The starting design was a 119-residue nanobody directed at a 2Fe-2S ferredoxin-type domain-containing protein from Bacillaceae.

Target sequence: MDQNFTIKVKQEGEVYDIEPVKGKSLLATAFEQEVPLDYKCQKGNCTRCKVELVNGQDIVNKPTPKEHEQIEDQLSDGYRLACQTVPLK

Starting nanobody: QVQLQESGGGLVQAGGSLRLSCAASGSIDDINHMGWYRQAPGKLRELVAAIFFDGRTHYADSVKGRFTISRDNAKNTVYLQMNSLKAEDTAVYYCNALARVLGKIGLYWGQGTQVTVSS

Numbering is sequential along each chain, with no antibody scheme applied. All structures, and all verdicts on whether binding rose, fell or held, came from computation rather than experiment.

The nanobody sat on a mostly loop-built surface. Its H33, L47, A50 and F52 gathered around the target's helical F31, while N32, H33, F52 and L98 met the target's Y39. CDR3 lay along the target's E34 to D38 stretch. Salt bridges joined binder D30 to target R48, binder R45 to target E34, binder K104 to target E14, and binder R100 to target E12 and D38.

## Variant 1: positions 52 and 56

Swapping F52→Y and R56→Y together in CDR2 was predicted to weaken binding greatly. F52 had packed against the target's F31, Y39 and Q42, and R56 had hydrogen-bonded to the backbone of target C41, despite lying near the like-charged K43. The variant had no reliable binding pose, so the damage could not be assigned to either swap. The starting sequence remained the working design.

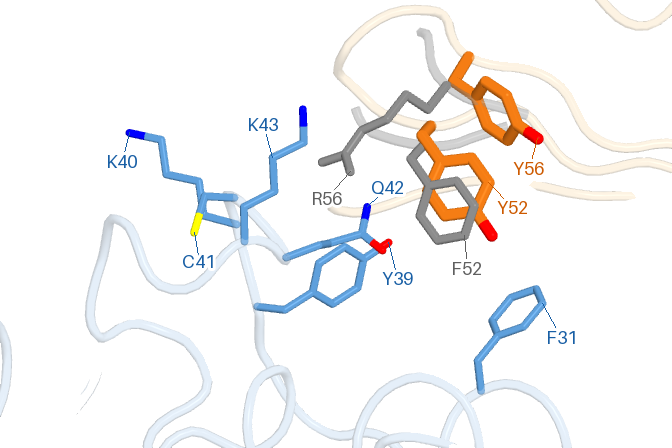
F52→Y and R56→Y near target F31, Y39, C41, Q42 and K43, with old side chains in gray, new ones in orange and target residues in blue. Here and below, any dashes link polar atoms that lie close in one sampled model; the text counts only contacts that most of the models share.

## Variant 2: position 98

With L98→F in CDR3, predicted affinity decreased sharply. The leucine had rested on the target's P36 and Y39, but the phenylalanine version could not be placed with confidence. Both side chains are hydrophobic, so the likely problem was shape: a broad, rigid ring may not fit where leucine does.

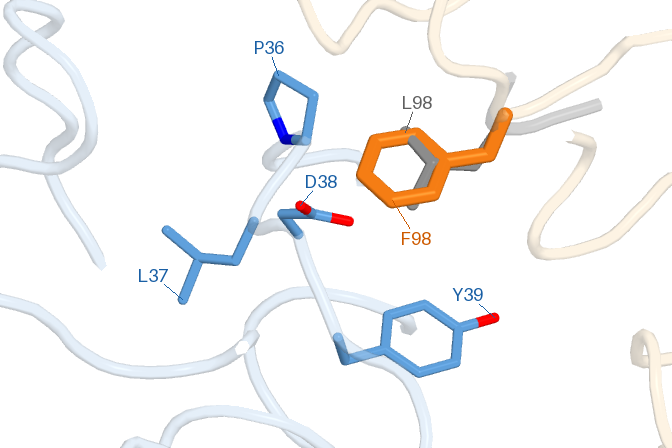
L98→F beside target P36, L37, D38 and Y39.

## Variant 3: positions 102 and 107

The CDR3 pair L102→R and L107→F increased predicted affinity. Position 102 had no lasting contact with the target as either residue. At 107, leucine had reached only target E34, whereas phenylalanine spread across E34, V35 and P36, although binder W109 lost its own contact with E34.

Wider nonpolar coverage is a plausible explanation, but the arginine could also have helped by adding positive charge near an acidic surface. Both swaps entered the working design.

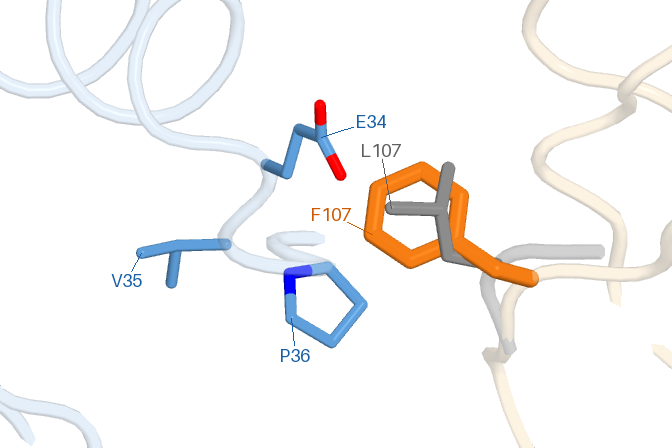
L107→F alongside target E34, V35 and P36.

## Variant 4: positions 56 and 107

Predicted affinity fell with R56→W in CDR2 and F107→V in CDR3. Tryptophan gave up the arginine's hydrogen bond to the target's C41 backbone and found no stable contact in return. The short valine kept target P36 but no longer reached E34 or V35. Elsewhere, binder N32 gained a backbone hydrogen bond to target Y39, while binder H33 stopped packing on it. Both swaps removed contacts, so either could have been responsible, and neither was kept.

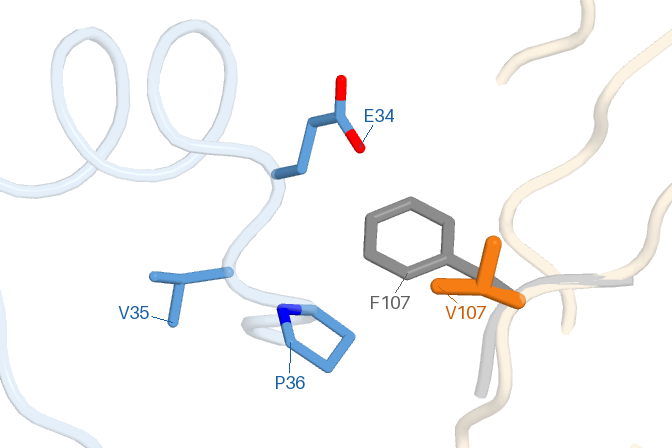
F107→V next to target E34, V35 and P36.

## Variant 5: position 32

N32→F in CDR1 brought a large decrease in predicted affinity. The asparagine had hydrogen-bonded to target D38 and the Y39 backbone while also packing against Y39. With phenylalanine, no dependable pose emerged. The ring cannot make those hydrogen bonds, and it was probably too bulky for a site so close to the target's main chain.

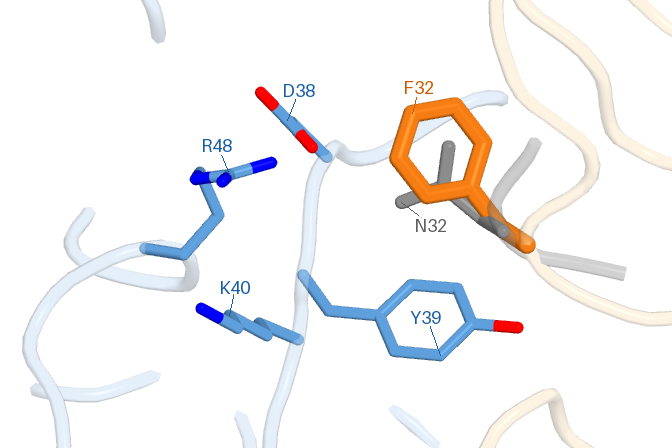
N32→F among target D38, Y39, K40 and R48.

## Variant 6: position 52

On its own, F52→W in CDR2 was predicted to weaken binding. Tryptophan still packed on target F31 and Y39 and added a hydrogen bond to Y39, but it lost Q42. Binder H58 also came away from target F31, while binder D30 gained a salt bridge to target K40. The new polar contacts apparently did not compensate, perhaps because the larger ring sat less well against the target's aromatic pair.

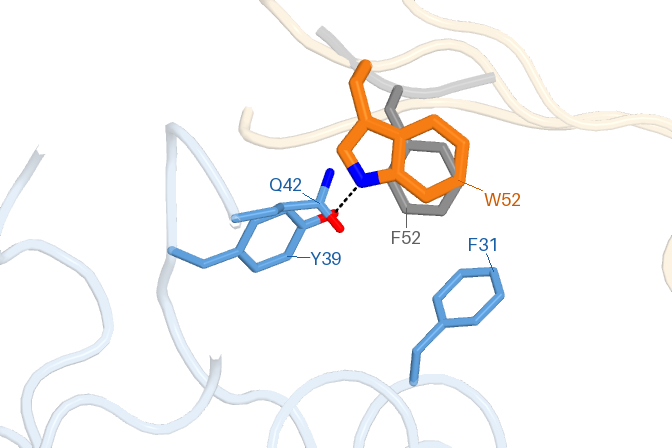
F52→W facing target F31, Y39 and Q42.

## Variant 7: position 33

Modelled affinity dropped steeply after H33→Y in CDR1. Histidine had been doing double duty, packing on target F31 and Y39 and hydrogen-bonding to Y39. The tyrosine variant yielded no trustworthy pose. Tyrosine is also aromatic and polar, but it is longer and puts its polar group farther out, which probably suited this spot poorly.

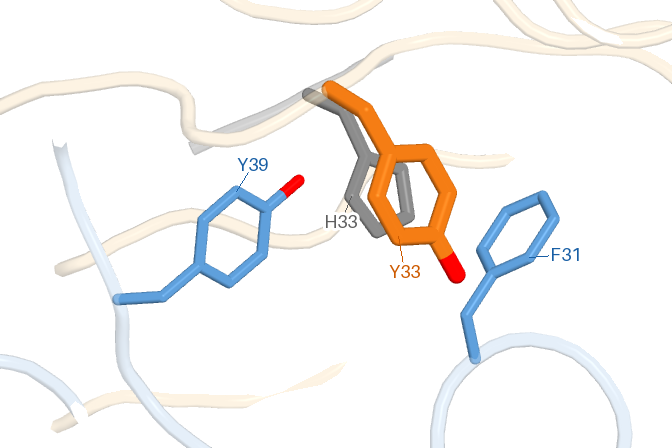
H33→Y by target F31 and Y39.

## Variant 8: position 30

The single CDR1 swap D30→Y was predicted to strengthen binding. Aspartate had formed a salt bridge with target R48 and touched K40. Tyrosine instead packed on target R48 and D38 and hydrogen-bonded to D38. Binder N32 gained a backbone hydrogen bond to target Y39, and binder F53 lost contact with target K40. The like-charge approaches of binder R56 to target K43 and binder R100 to target R48 also disappeared.

A neutral ring with a hydroxyl can engage both an arginine and an aspartate, which may explain why it outdid a salt bridge. Y30 joined the working design.

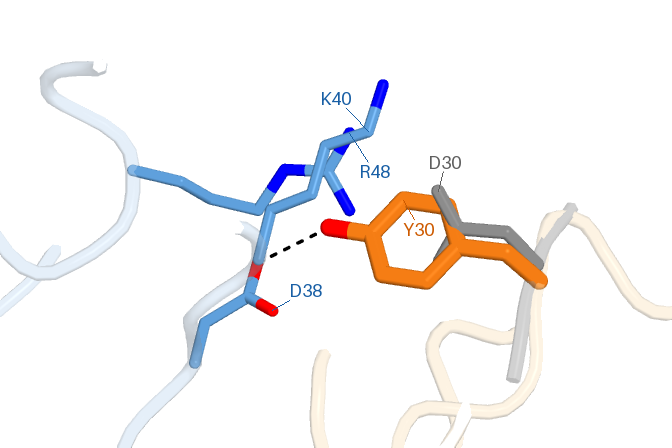
D30→Y near target D38, K40 and R48.

## Variant 9: position 52

Made alone in CDR2, F52→Y lowered predicted affinity substantially. Phenylalanine had packed on target F31 and Y39; tyrosine met Y39 and Q42 but lost F31. Binder H58 also left target F31, binder W109 replaced binder Y37 against target E34, and binder R56 again approached target K43. Only a hydroxyl had been added, which suggests that the site had little room for a longer, polar-tipped ring.

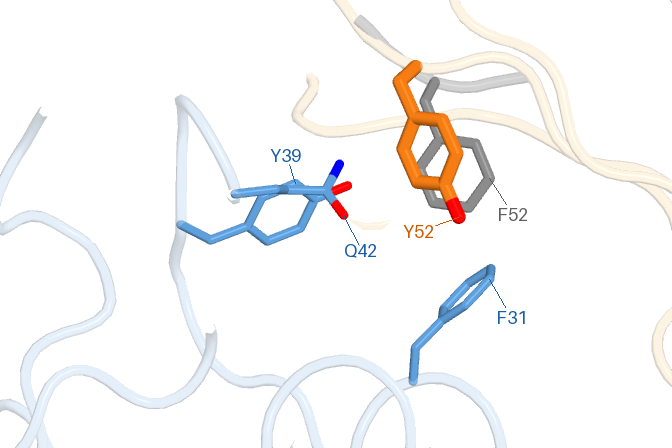
F52→Y with target F31, Y39 and Q42.

## Variant 10: positions 32 and 105

N32→V in CDR1 with I105→L in CDR3 left predicted affinity essentially unchanged. Valine kept the packing on target Y39 but lost the hydrogen bonds to D38 and Y39. Leucine extended position 105 from target D38 alone to P36, L37 and D38. Binder Y37, H58 and L98 lost their packing on target E34, F31 and Y39, respectively.

Gains and losses may have cancelled, but at least in this pairing the asparagine's hydrogen bonds were dispensable. The working design kept N32 and I105.

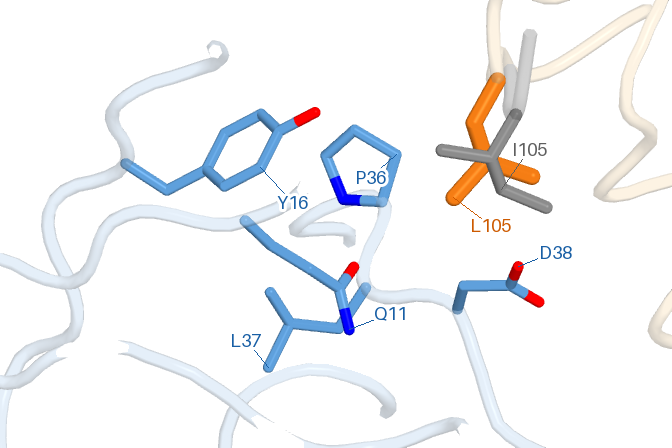
I105→L near target P36, L37 and D38.

## Variant 11: positions 30 and 52

Combining Y30→D in CDR1 with F52→Y in CDR2 was predicted to weaken binding severely. Y30 had engaged target D38 and R48, and F52 target F31 and Y39, but the variant settled into no convincing pose. This fit the earlier single swaps, in which the predictions preferred tyrosine at 30 and phenylalanine at 52.

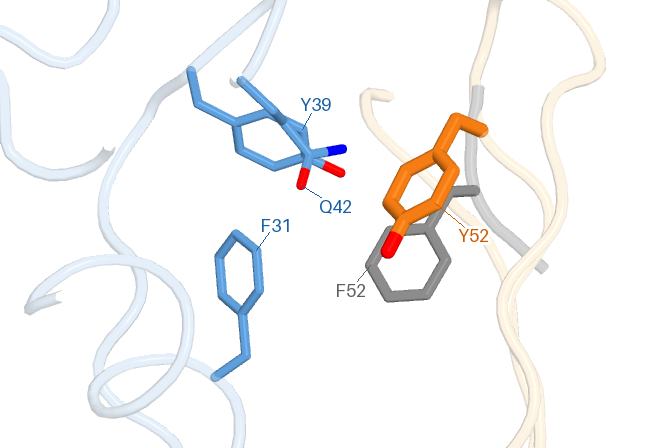
F52→Y shown against target F31, Y39 and Q42.

## Variant 12: positions 32 and 33

A large fall in predicted affinity followed the CDR1 swaps N32→T and H33→F. N32 had hydrogen-bonded to target D38 and Y39, and H33 had packed on target F31 and hydrogen-bonded to Y39. No pose could be assigned reliably afterwards. Since the similarly sized valine had been tolerated at 32 and tyrosine had done badly at 33, the histidine's loss is the likelier cause, though the swaps were not separated.

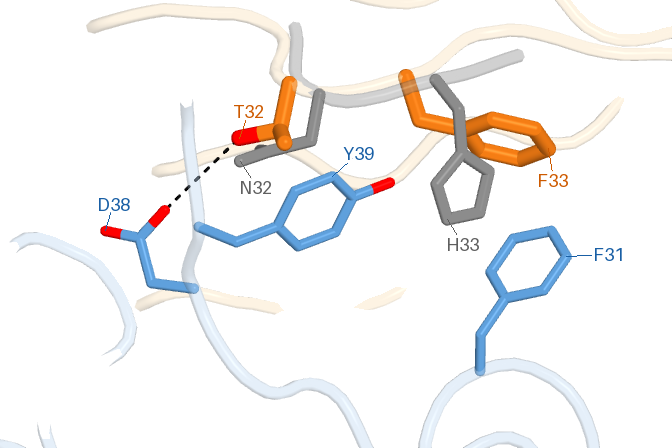
N32→T and H33→F beside target F31, D38 and Y39.

## Variant 13: positions 52 and 98

F52→W in CDR2 plus L98→M in CDR3 decreased predicted affinity by a wide margin. Tryptophan retained target F31 and Y39 and again hydrogen-bonded to Y39. Methionine kept target P36 and Y39 and added L37. Binder I105 gained target P36, while binder Y37 and H58 lost target E34 and F31.

These contacts do not explain so large a drop. Tryptophan had been unfavorable alone in an earlier background, but methionine's share is unknown.

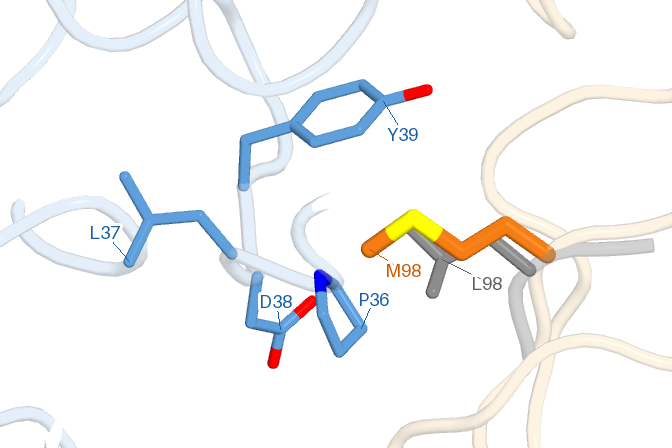
L98→M next to target P36, L37, D38 and Y39.

## Variant 14: positions 98 and 107

With L98→F and F107→E in CDR3, binding was predicted to be much weaker. The original residues had covered target E34, V35, P36 and Y39 between them, and their replacements gave no credible pose. L98→F had already had that effect alone. Glutamate at 107 may have added to it by bringing a negative charge toward target E34 and its nonpolar neighbors.

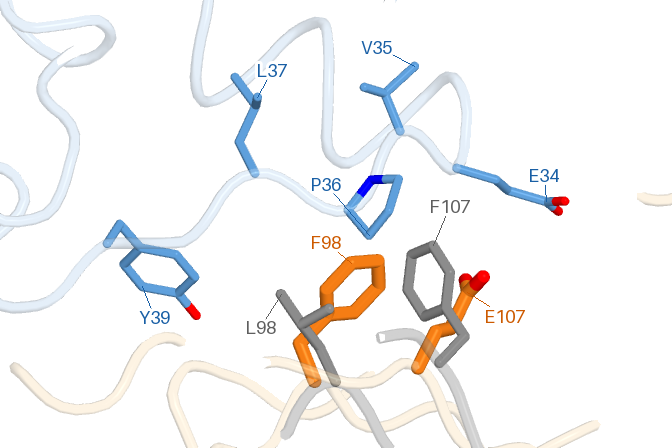
L98→F and F107→E near target E34, V35, P36 and Y39.

## Variant 15: positions 100 and 107

The CDR3 swaps R100→L and F107→T reduced predicted affinity heavily. Leucine lost the arginine's salt bridges to target E12 and D38 and only grazed D38 and R48. Threonine just brushed target P36, where phenylalanine had covered E34 through P36. Binder Y30 stopped packing on target D38 and, along with binder F53, picked up target K40. Charge pairing and nonpolar coverage vanished together, and both losses probably mattered.

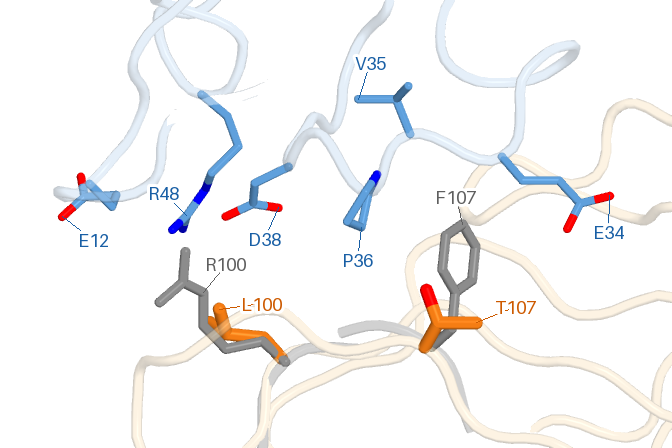
R100→L and F107→T among target E12, E34, P36, D38 and R48.

## Variant 16: positions 50 and 107

A50→L in CDR2 with F107→L in CDR3 increased predicted affinity greatly. Position 50 still packed on target F31, now with a larger hydrophobic side chain. L107 held target E34 and P36 but gave up V35. Binder Y37 traded its packing on target E34 for a hydrogen bond to the F31 backbone, and binder W109 regained E34. Binder H58 left target F31, and binder R56 again lay near target K43.

Leucine at 50 plausibly filled space that alanine had left beside target F31, but neither swap was tested alone. Both were carried forward.

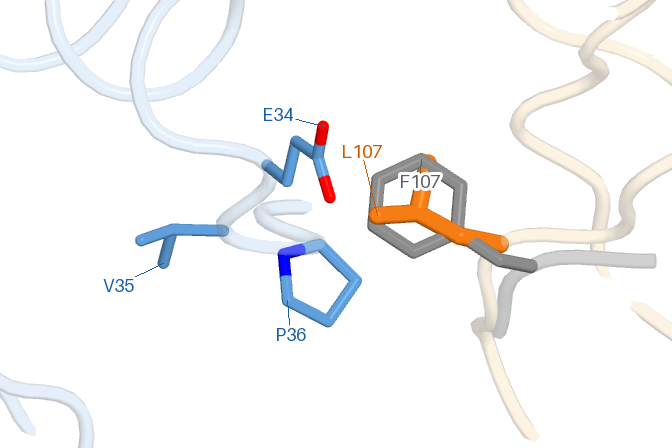
F107→L alongside target E34, V35 and P36.

## The final design and what the target favors

Variant 16 was the best design overall, with a confidently modelled interface and predicted binding far stronger than at the start. It carried D30→Y, A50→L and L102→R, with position 107 back at its original leucine.

Final nanobody: QVQLQESGGGLVQAGGSLRLSCAASGSIDYINHMGWYRQAPGKLRELVALIFFDGRTHYADSVKGRFTISRDNAKNTVYLQMNSLKAEDTAVYYCNALARVRGKIGLYWGQGTQVTVSS

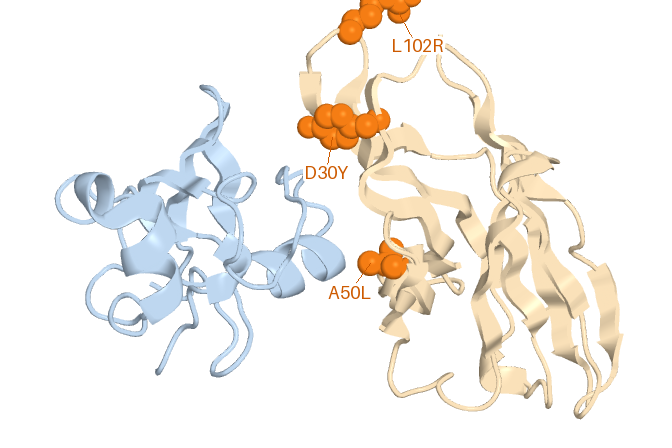
The whole final complex, with the target in pale blue, the binder in pale orange and side chains that differ from the start as orange spheres.

The predictions favored a closely fitted, largely hydrophobic surface around the target's F31, P36 and Y39. On the binder, that meant histidine at 33, phenylalanine at 52 and leucine at 98, with leucine at 50 in the best combination. Position 107 appeared to need a hydrophobic side chain long enough to reach target E34 and P36, such as leucine or phenylalanine.

Around that core, the predictions favored tyrosine at binder position 30 against target D38 and R48, and a compact residue at 32. Less directly, they supported keeping binder R100 paired with target E12 and D38, and binder R56 bonded to the target's C41 backbone.

The swaps to avoid, by these predictions, were larger rings at binder positions 32, 33, 52 and 98, even when they offered a new hydrogen bond. Short or acidic residues at 107 also looked unfavorable, though they were only tried alongside other swaps.